Side-chain substitutions in a minibinder against a SpoIIAA-like protein

The target is a SpoIIAA-like protein from Bizionia, or possibly one domain of it.

Target sequence: MKIINNSLGFCELTFYEYYVISVVHEGVNLTSELSLKISAVILNFYKGKPFTYITHRKHSYSLDPLIYKNTSQVENLIAFGVVTQDYYNEQNTEVERLFLKKPYMVFPSLLEAKNWATLVYKKHLSKVTD

Starting sequence of the 72-residue minibinder: DKETKKNYKEYKKIYKKVQKLVKAGKNADKKEAYKVLAELQKLAKKAIKNGDKELTIMVWYLHLMVFAEVLN

Co-folded model of the target and the binder:
Amino acid sequence: MKIINNSLGFCELTFYEYYVISVVHEGVNLTSELSLKISAVILNFYKGKPFTYITHRKHSYSLDPLIYKNTSQVENLIAFGVVTQDYYNEQNTEVERLFLKKPYMVFPSLLEAKNWATLVYKKHLSKVTD
Amino acid sequence: DKETKKNYKEYKKIYKKVQKLVKAGKNADKKEAYKVLAELQKLAKKAIKNGDKELTIMVWYLHLMVFAEVLN
């Protein structure tokens, strides 16, 4: 099931059962305040159910890396993925890994990210179901 | 092919590093764990570029294992 949410005005959220895809608009400065607004919408959708967050970096925008400290505290966020056109470029930063205490991976396309999110979810279920 | 064999050889080297980290568990060198996570991400790039779906999944699994067994 696929649900699209544009209510925030600065990003589009596409919800699937076990992962959500975020596209932040061109030129946005993703502050701690905006990050908390995104989190509120996502957490209301999943209501404590485990999910993976995937950000599809289609546009240029800035962010404060300290927002990932709050992200790390979300108990039902089980992994964080990034899809970028610059995947094969050596300029990948590891800043998110310094602040993000969740499994983190970068992908060249949504196909790989969705396949990874499925693996993450299946592995998470195998730990819980006993 | 030649690139697949090279990537699989690299996988085996990293797999041994992961085994050592998992054996140490909570006592593992976390700096080494993050270094191994970076190596796994780089190998995943090579596997995806080469179209090697099986190796890609194997590398993703090891990456998740380090978080679950070493860094959690």

The target's site includes a strand running from Tyr104 to Phe107, flanked by loop residues Lys102, Pro103 and Pro108. Surrounding helices contribute aromatic and aliphatic side chains, such as Tyr87, Trp116 and Leu119, and charged ones, such as Arg97, Glu112 and Lys123. The binder faces this surface with helices 2 and 3. All structures and binding outcomes here are computed predictions, not measurements.

Each variant is made from, and compared with, the current lead, which is initially the starting design. Substitutions always refer to the binder and carry forward only when a variant takes the lead.

1. Binder Ala38 grazes target Arg97, while binder Phe67 rests on target Lys102 and Pro103. What's the binding verdict on p.Ala38Gly with p.Phe67Arg?

Prediction: Unfavorable, with far weaker binding expected. The variant cannot be reliably placed on the target. Glycine may loosen helix 2, and arginine may be repelled by the target's lysine, but their effects cannot be separated.

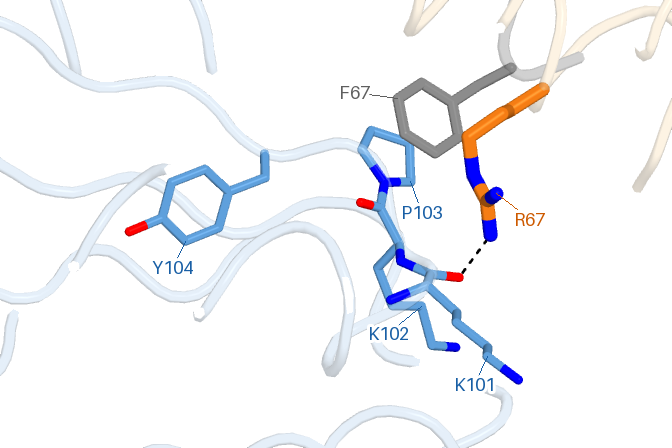
Close-up of p.Phe67Arg by target Lys102 and Pro103, with the old side chain gray, the new one orange and target residues blue. The close-ups each come from a single predicted structure, whose polar contacts are dashed; the text follows the consensus of the predictions, so the two can differ.

2. On helix 3, binder Trp60 covers target Met105, Phe107, Glu112, Asn115, Trp116 and Leu119. Does the p.Trp60Met variant show enhanced affinity over the current lead?

Prediction: No, modelled affinity is diminished. No dependable bound arrangement emerges. Flexible methionine perhaps steadies this largely nonpolar patch less well than a stiffer side chain.

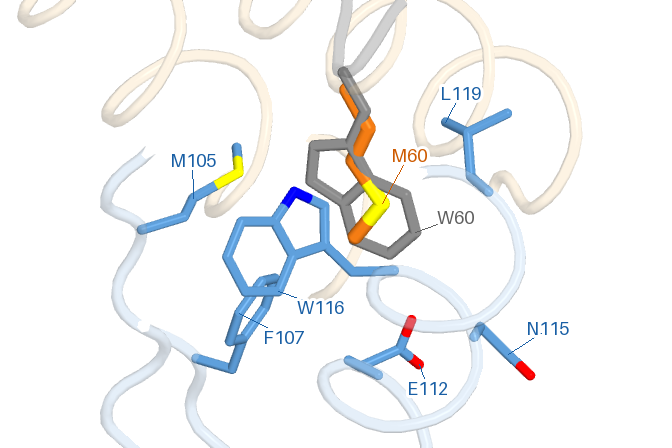
The p.Trp60Met substitution among target Met105, Phe107 and Trp116.

3. Binder Phe67, near the end of helix 3, lies against target Lys102 and Pro103. Does binding get worse or better with p.Phe67Tyr?

Prediction: Better, most likely, and this variant becomes the current lead. Tyrosine touches the same residues, so the contacts do not explain the gain. Its hydroxyl may suit the loop's polar surroundings while its ring preserves the packing.

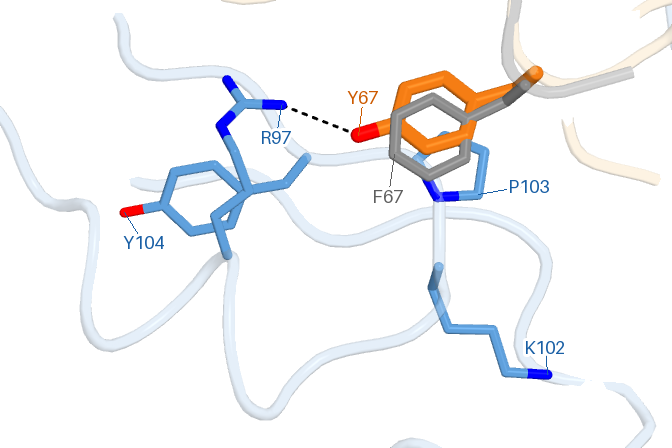
The p.Phe67Tyr substitution beside target Lys102, Pro103 and Tyr104.

4. On helix 2, binder Gln41 now meets target Met105 and Val106. Is p.Gln41Ile tolerated without loss of affinity?

Prediction: No, computed affinity falls. Isoleucine keeps only the Met105 contact, although binder Trp60 also picks up that target residue. A shorter, branched side chain probably lacks glutamine's reach along the strand.

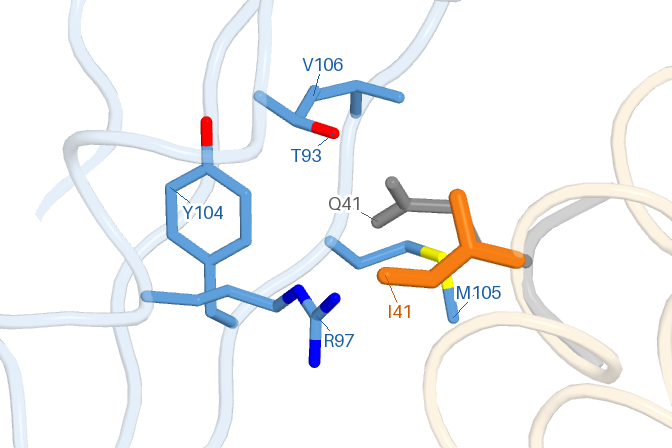
The p.Gln41Ile substitution facing target Met105 and Val106.

5. On helix 3, binder Leu64 nestles against target Leu119, Val120 and Lys123. Would p.Leu64Phe make the binder better?

Prediction: Probably not; it looks far worse. The binder's placement becomes uncertain. An aromatic ring may be too bulky for the space against this target helix.

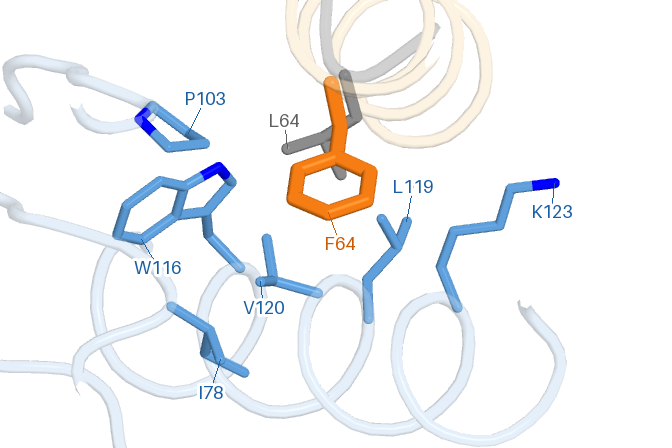
The p.Leu64Phe substitution near target Leu119, Val120 and Lys123.

6. Binder Tyr67 leans on target Lys102 and Pro103. What would you expect if p.Tyr67Ile were applied to the binder?

Prediction: Expect much weaker binding. The model yields no convincing complex. Isoleucine is hydrophobic, but probably cannot reproduce the flat face that tyrosine offers the loop.

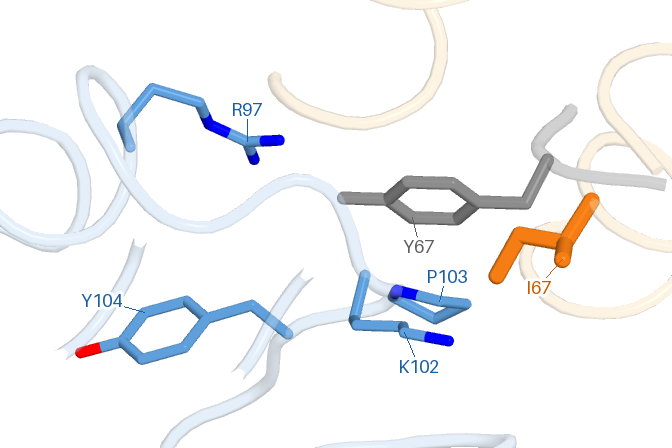
The p.Tyr67Ile substitution beside target Lys102 and Pro103.

7. Binder Lys45 lies against target Tyr87 and hydrogen-bonds to it through the binder's backbone, while binder His63 touches target Met105. What's the binding verdict on p.Lys45Met with p.His63Trp?

Prediction: Unfavorable, with far weaker binding predicted. The new contacts cannot be read with confidence. Tryptophan may crowd the target strand, though this pair does not isolate either substitution.

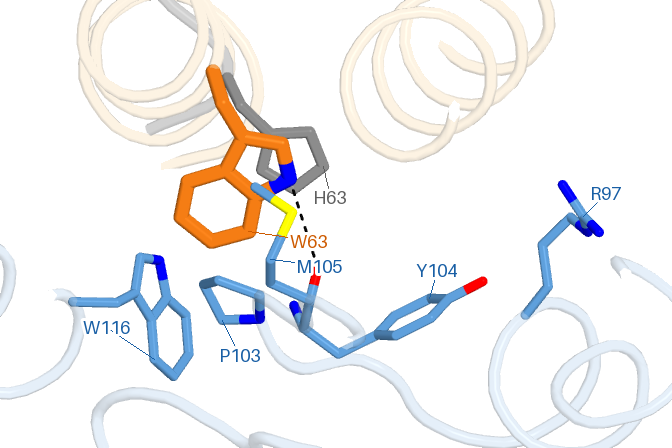
The p.His63Trp substitution near target Met105 and Trp116.

8. On helix 2, binder Ile48 sits against target Pro108. Does the p.Ile48Tyr variant show enhanced affinity over the current lead?

Prediction: No, predicted affinity is greatly diminished. The binder finds no well-defined position, possibly because tyrosine overfills a spot suited to a compact side chain.

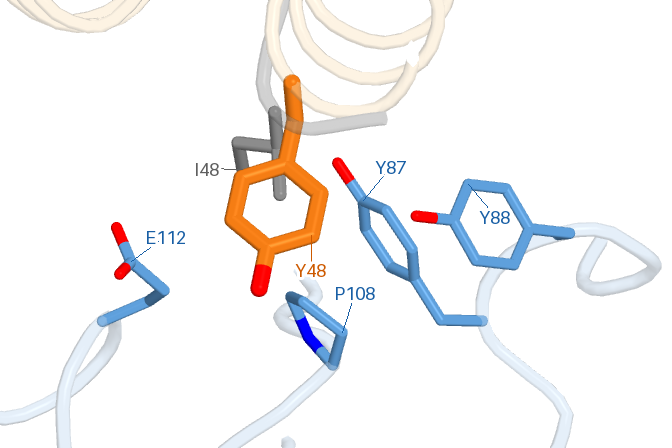
The p.Ile48Tyr substitution by target Pro108 and Glu112.

9. Binder Lys45 engages target Tyr87, and binder Trp60 spans target Phe107, Glu112, Asn115, Trp116 and Leu119. Can you tell whether binding gets worse or better with p.Lys45Phe and p.Trp60Ile?

Prediction: Better, most likely, and both carry forward. The binder shifts on the target. Its Phe45 loses the hydrogen bond but contacts target Tyr87, Phe107 and Pro108, its Ile60 meets target Met105 and Trp116, and its Leu64 leaves target Leu119. Broader nonpolar packing from helix 2 may complement a smaller residue on helix 3, but neither substitution can be credited alone.

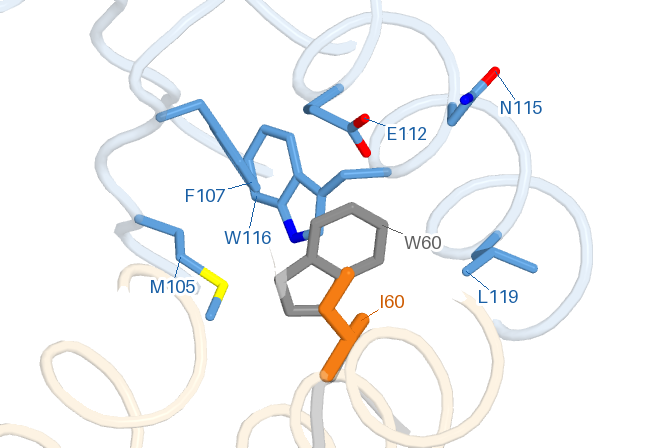
The p.Trp60Ile substitution among target Met105, Trp116 and Leu119.

10. Binder Ile48 now touches target Pro108 and Glu112, and binder Tyr67 remains on target Lys102 and Pro103. Are p.Ile48Tyr and p.Tyr67Trp together tolerated without loss of affinity?

Prediction: No, much of the modelled affinity is lost. Yet the new tyrosine adds target Ser109, and the tryptophan adds target Lys101. Binder Ile60 gains target Phe107, while binder Leu64 trades target Pro103 for Leu119. Extra contacts need not mean a better fit, and variant 8 suggests that binder Tyr48 is at least partly responsible.

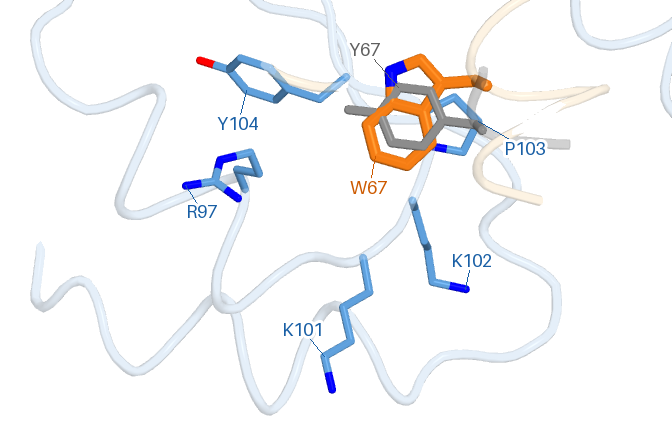
The p.Tyr67Trp substitution beside target Lys101, Lys102 and Pro103.

11. Binder Gln41 contacts target Tyr87 and Val106, hydrogen-bonding to the latter's backbone, while binder Ala68 just brushes target Lys123. Would p.Gln41Lys with p.Ala68Leu make the binder better?

Prediction: Probably not; it looks much worse. There is no trustworthy complex to inspect. Lysine may fail to replace glutamine's bond to the strand, and leucine offers nothing to the nearby charge; either could matter.

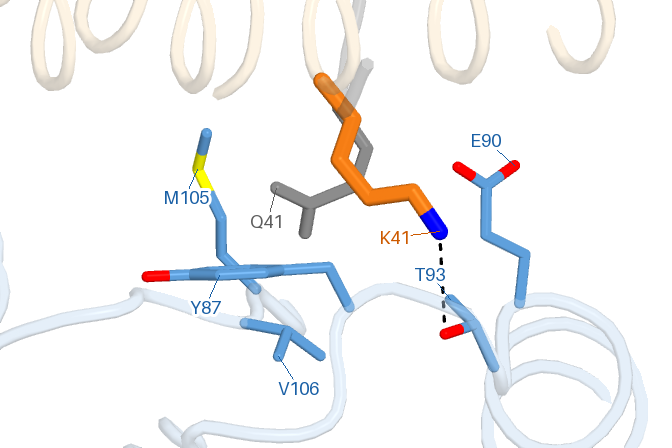
The p.Gln41Lys substitution facing target Tyr87 and Val106.

12. Binder Phe45 fits against target Tyr87, Phe107 and Pro108. What would you expect from p.Phe45Glu?

Prediction: Expect far weaker binding. How the variant would sit is unresolved. Placing a carboxylate among these rings probably costs it water without supplying a countercharge.

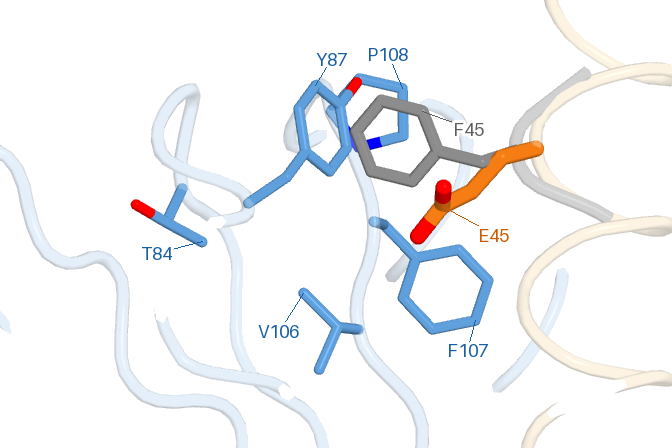
The p.Phe45Glu substitution among target Tyr87, Phe107 and Pro108.

13. Near the end of helix 3, binder Ala68 scarcely reaches target Lys123. What's the binding verdict on p.Ala68Asp?

Prediction: Favorable, with stronger binding predicted, and the variant takes the lead. Aspartate forms salt bridges with target Lys123 and Lys127, and binder Ile57, Ile60 and Tyr61 all gain contact with target Leu119. The charge pairing may draw helix 3 more snugly against the target helix.

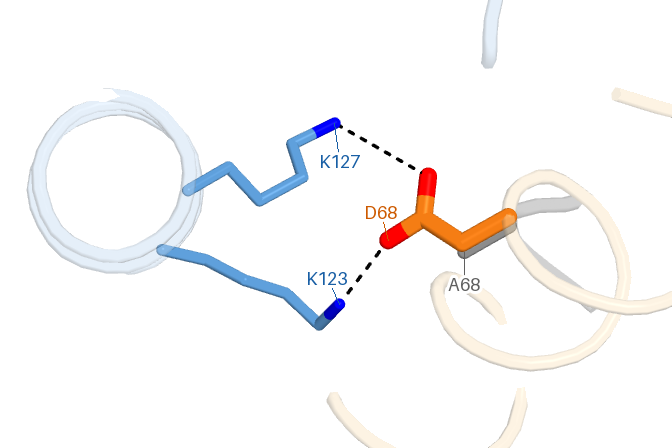
The p.Ala68Asp substitution near target Lys123 and Lys127.

14. On helix 2, binder Tyr34 touches target Leu98, and binder Phe45 meets target Tyr87, Val106, Phe107 and Pro108. Does the variant with p.Tyr34Asn and p.Phe45Met show enhanced affinity over the current lead?

Prediction: Yes, computed affinity is enhanced, and both are kept. Asparagine retains target Leu98 and hydrogen-bonds to target Arg97 through both its side chain and its backbone. Methionine keeps all of phenylalanine's partners except Val106, and binder Gln41 gains contact with target Tyr87. The new bonds plausibly help, though their share is not isolated. Methionine's acceptance here casts suspicion on p.His63Trp in variant 7, albeit in a different background.

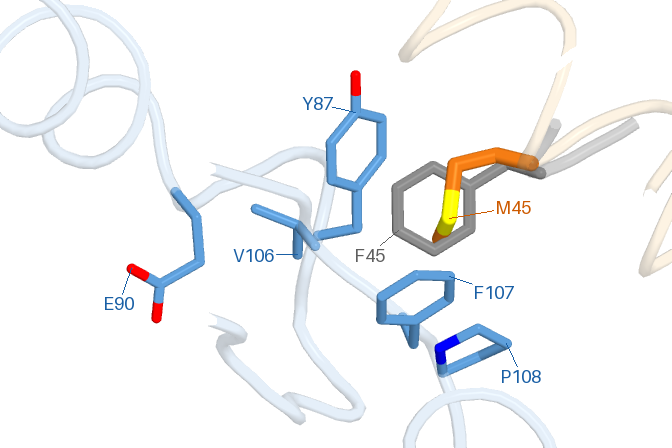
The p.Phe45Met substitution among target Tyr87, Phe107 and Pro108.

15. Binder Gln41 touches target Tyr87 and Val106 and bonds to the valine's backbone. Does binding get worse or better with p.Gln41Asn?

Prediction: Worse, most likely. Asparagine keeps these interactions and adds target Met105, and binder Lys42 gains target Tyr87. However, binder Tyr61 loses target Leu119 and Lys123, and binder Leu64 loses target Pro103. Holding the bond with a shorter side chain may tilt helix 3 away.

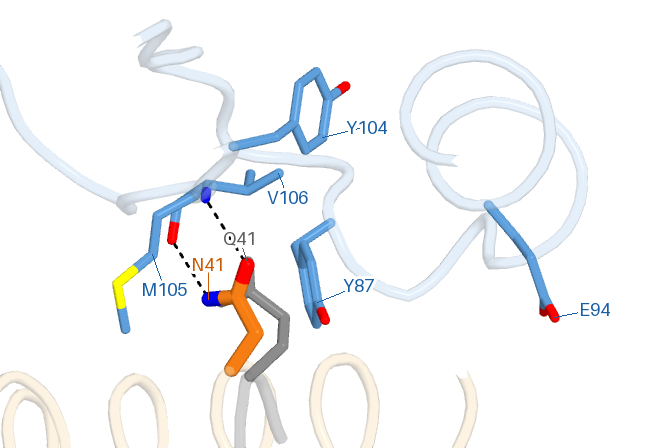
The p.Gln41Asn substitution facing target Tyr87, Met105 and Val106.

16. On helix 2, binder Lys42 makes only glancing contact with target Tyr87. Is p.Lys42Glu tolerated without loss of affinity?

Prediction: Yes, with predicted affinity about unchanged, so the current lead stays. Glutamate lies against the tyrosine and hydrogen-bonds to it, but that bond may merely replace one with water.

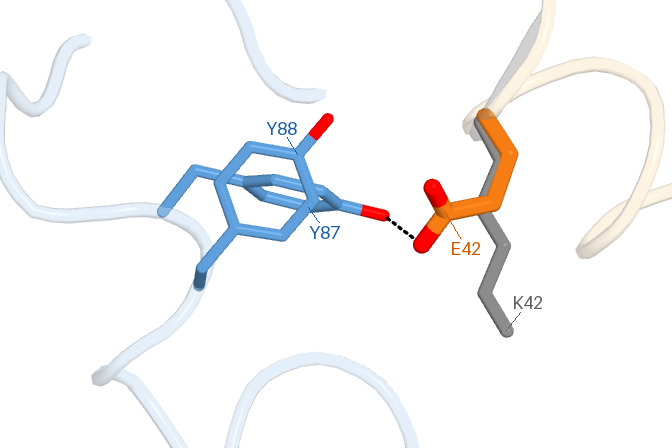
The p.Lys42Glu substitution by target Tyr87 and Tyr88.

17. Binder His63 touches target Met105. Binder Tyr67 rests on target Lys102 and Pro103 and now also hydrogen-bonds to the backbone of target Tyr104. Would p.His63Ile with p.Tyr67Arg make the binder better?

Prediction: Probably not; it looks far worse. The bound geometry is unreliable. As in variant 1, arginine may be a poor match for the lysine-bearing loop, but the isoleucine could also contribute.

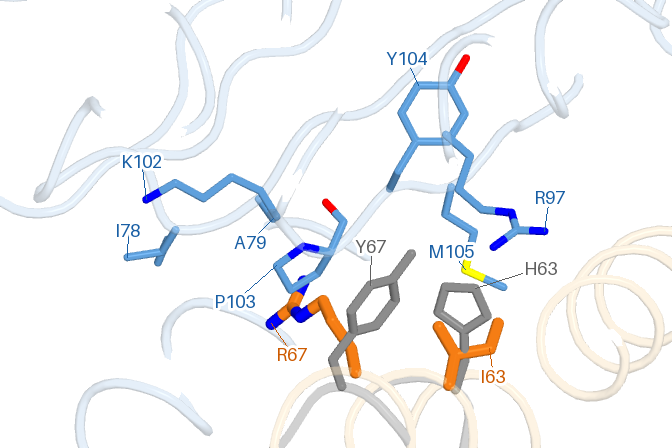
The p.Tyr67Arg and p.His63Ile variant overlaid on the earlier design's pose, near target Lys102, Pro103 and Met105.

18. Binder Asn34 bonds to target Arg97 and touches target Leu98, while binder His63 meets target Met105. What would you expect if p.Asn34Arg and p.His63Ile were applied together?

Prediction: Expect much weaker binding. Arginine replaces asparagine's interactions with a bond to the backbone of target Arg97, and isoleucine keeps the Met105 contact. Binder Gln41 loses target Tyr87, and binder Tyr67 loses its bond to target Tyr104. Neighboring positive charges, altered packing on the strand, or both may unsettle the interface.

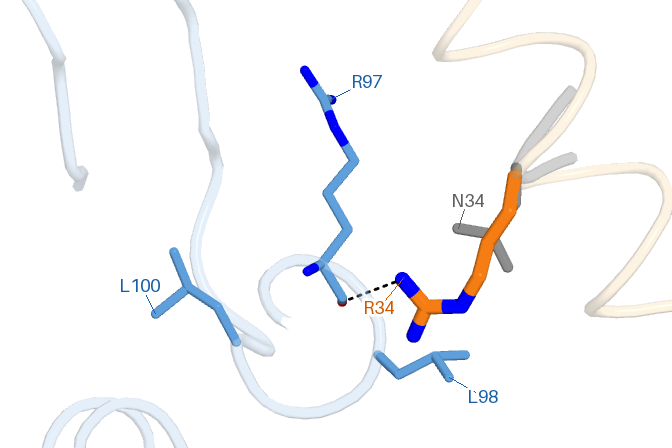
The p.Asn34Arg substitution beside target Arg97 and Leu98.

19. Binder Leu64 sits among target Pro103, Val120 and Lys123, and binder Tyr67 engages target Lys102, Pro103 and Tyr104. What's the binding verdict on p.Leu64Glu with p.Tyr67Ile?

Prediction: Unfavorable, with far weaker binding expected. No credible docking emerges. The isoleucine was already damaging alone in variant 6, and partly burying a glutamate may add to the cost.

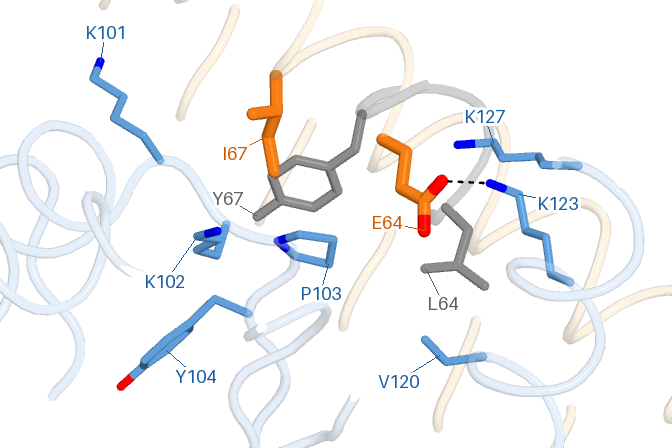
The p.Leu64Glu and p.Tyr67Ile substitutions near target Pro103, Val120 and Lys123.

The best design overall is variant 14, predicted to bind far better than the start and modelled with a confident interface. Relative to the starting sequence, it carries p.Tyr34Asn, p.Lys45Met, p.Trp60Ile, p.Phe67Tyr and p.Ala68Asp.

Final sequence: DKETKKNYKEYKKIYKKVQKLVKAGKNADKKEANKVLAELQKLAMKAIKNGDKELTIMVIYLHLMVYDEVLN

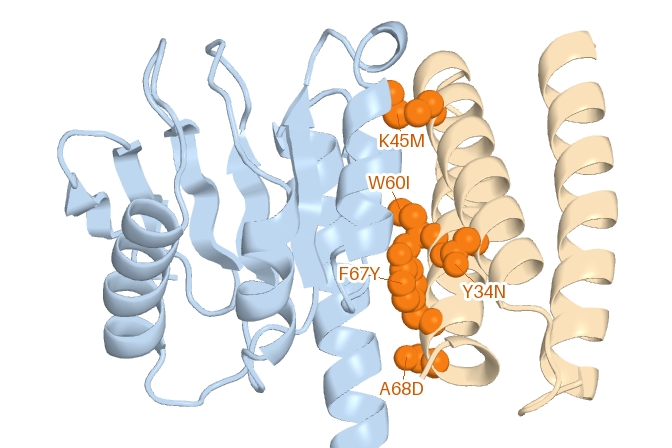
The whole final complex, with the target pale blue, the binder pale orange and side chains that differ from the start as orange spheres.

On binder helix 2, the predictions favor neutral hydrogen-bonding side chains followed by nonpolar ones. Asparagine at 34 engages target Arg97, and glutamine at 41 has the reach for the backbone of target Val106. Methionine or phenylalanine at 45 covers target Tyr87, Phe107 and Pro108, with a compact isoleucine alongside at 48.

On binder helix 3, they favor isoleucine at 60 against target Met105, Trp116 and Leu119, with histidine retained at 63 and leucine at 64. Tyrosine at 67 suits the target's Lys102–Pro103 loop, and aspartate at 68 pairs with target Lys123 and Lys127. The gains at binder positions 34, 45 and 60 come from paired substitutions, so those individual preferences are less certain.

The predictions argue against aromatic bulk at binder positions 48 and 64, a shorter side chain at 41, a negative charge at 45, methionine at 60 and loss of the ring at 67. They favor side chains that match the local shape and charge over those that simply touch more of the target.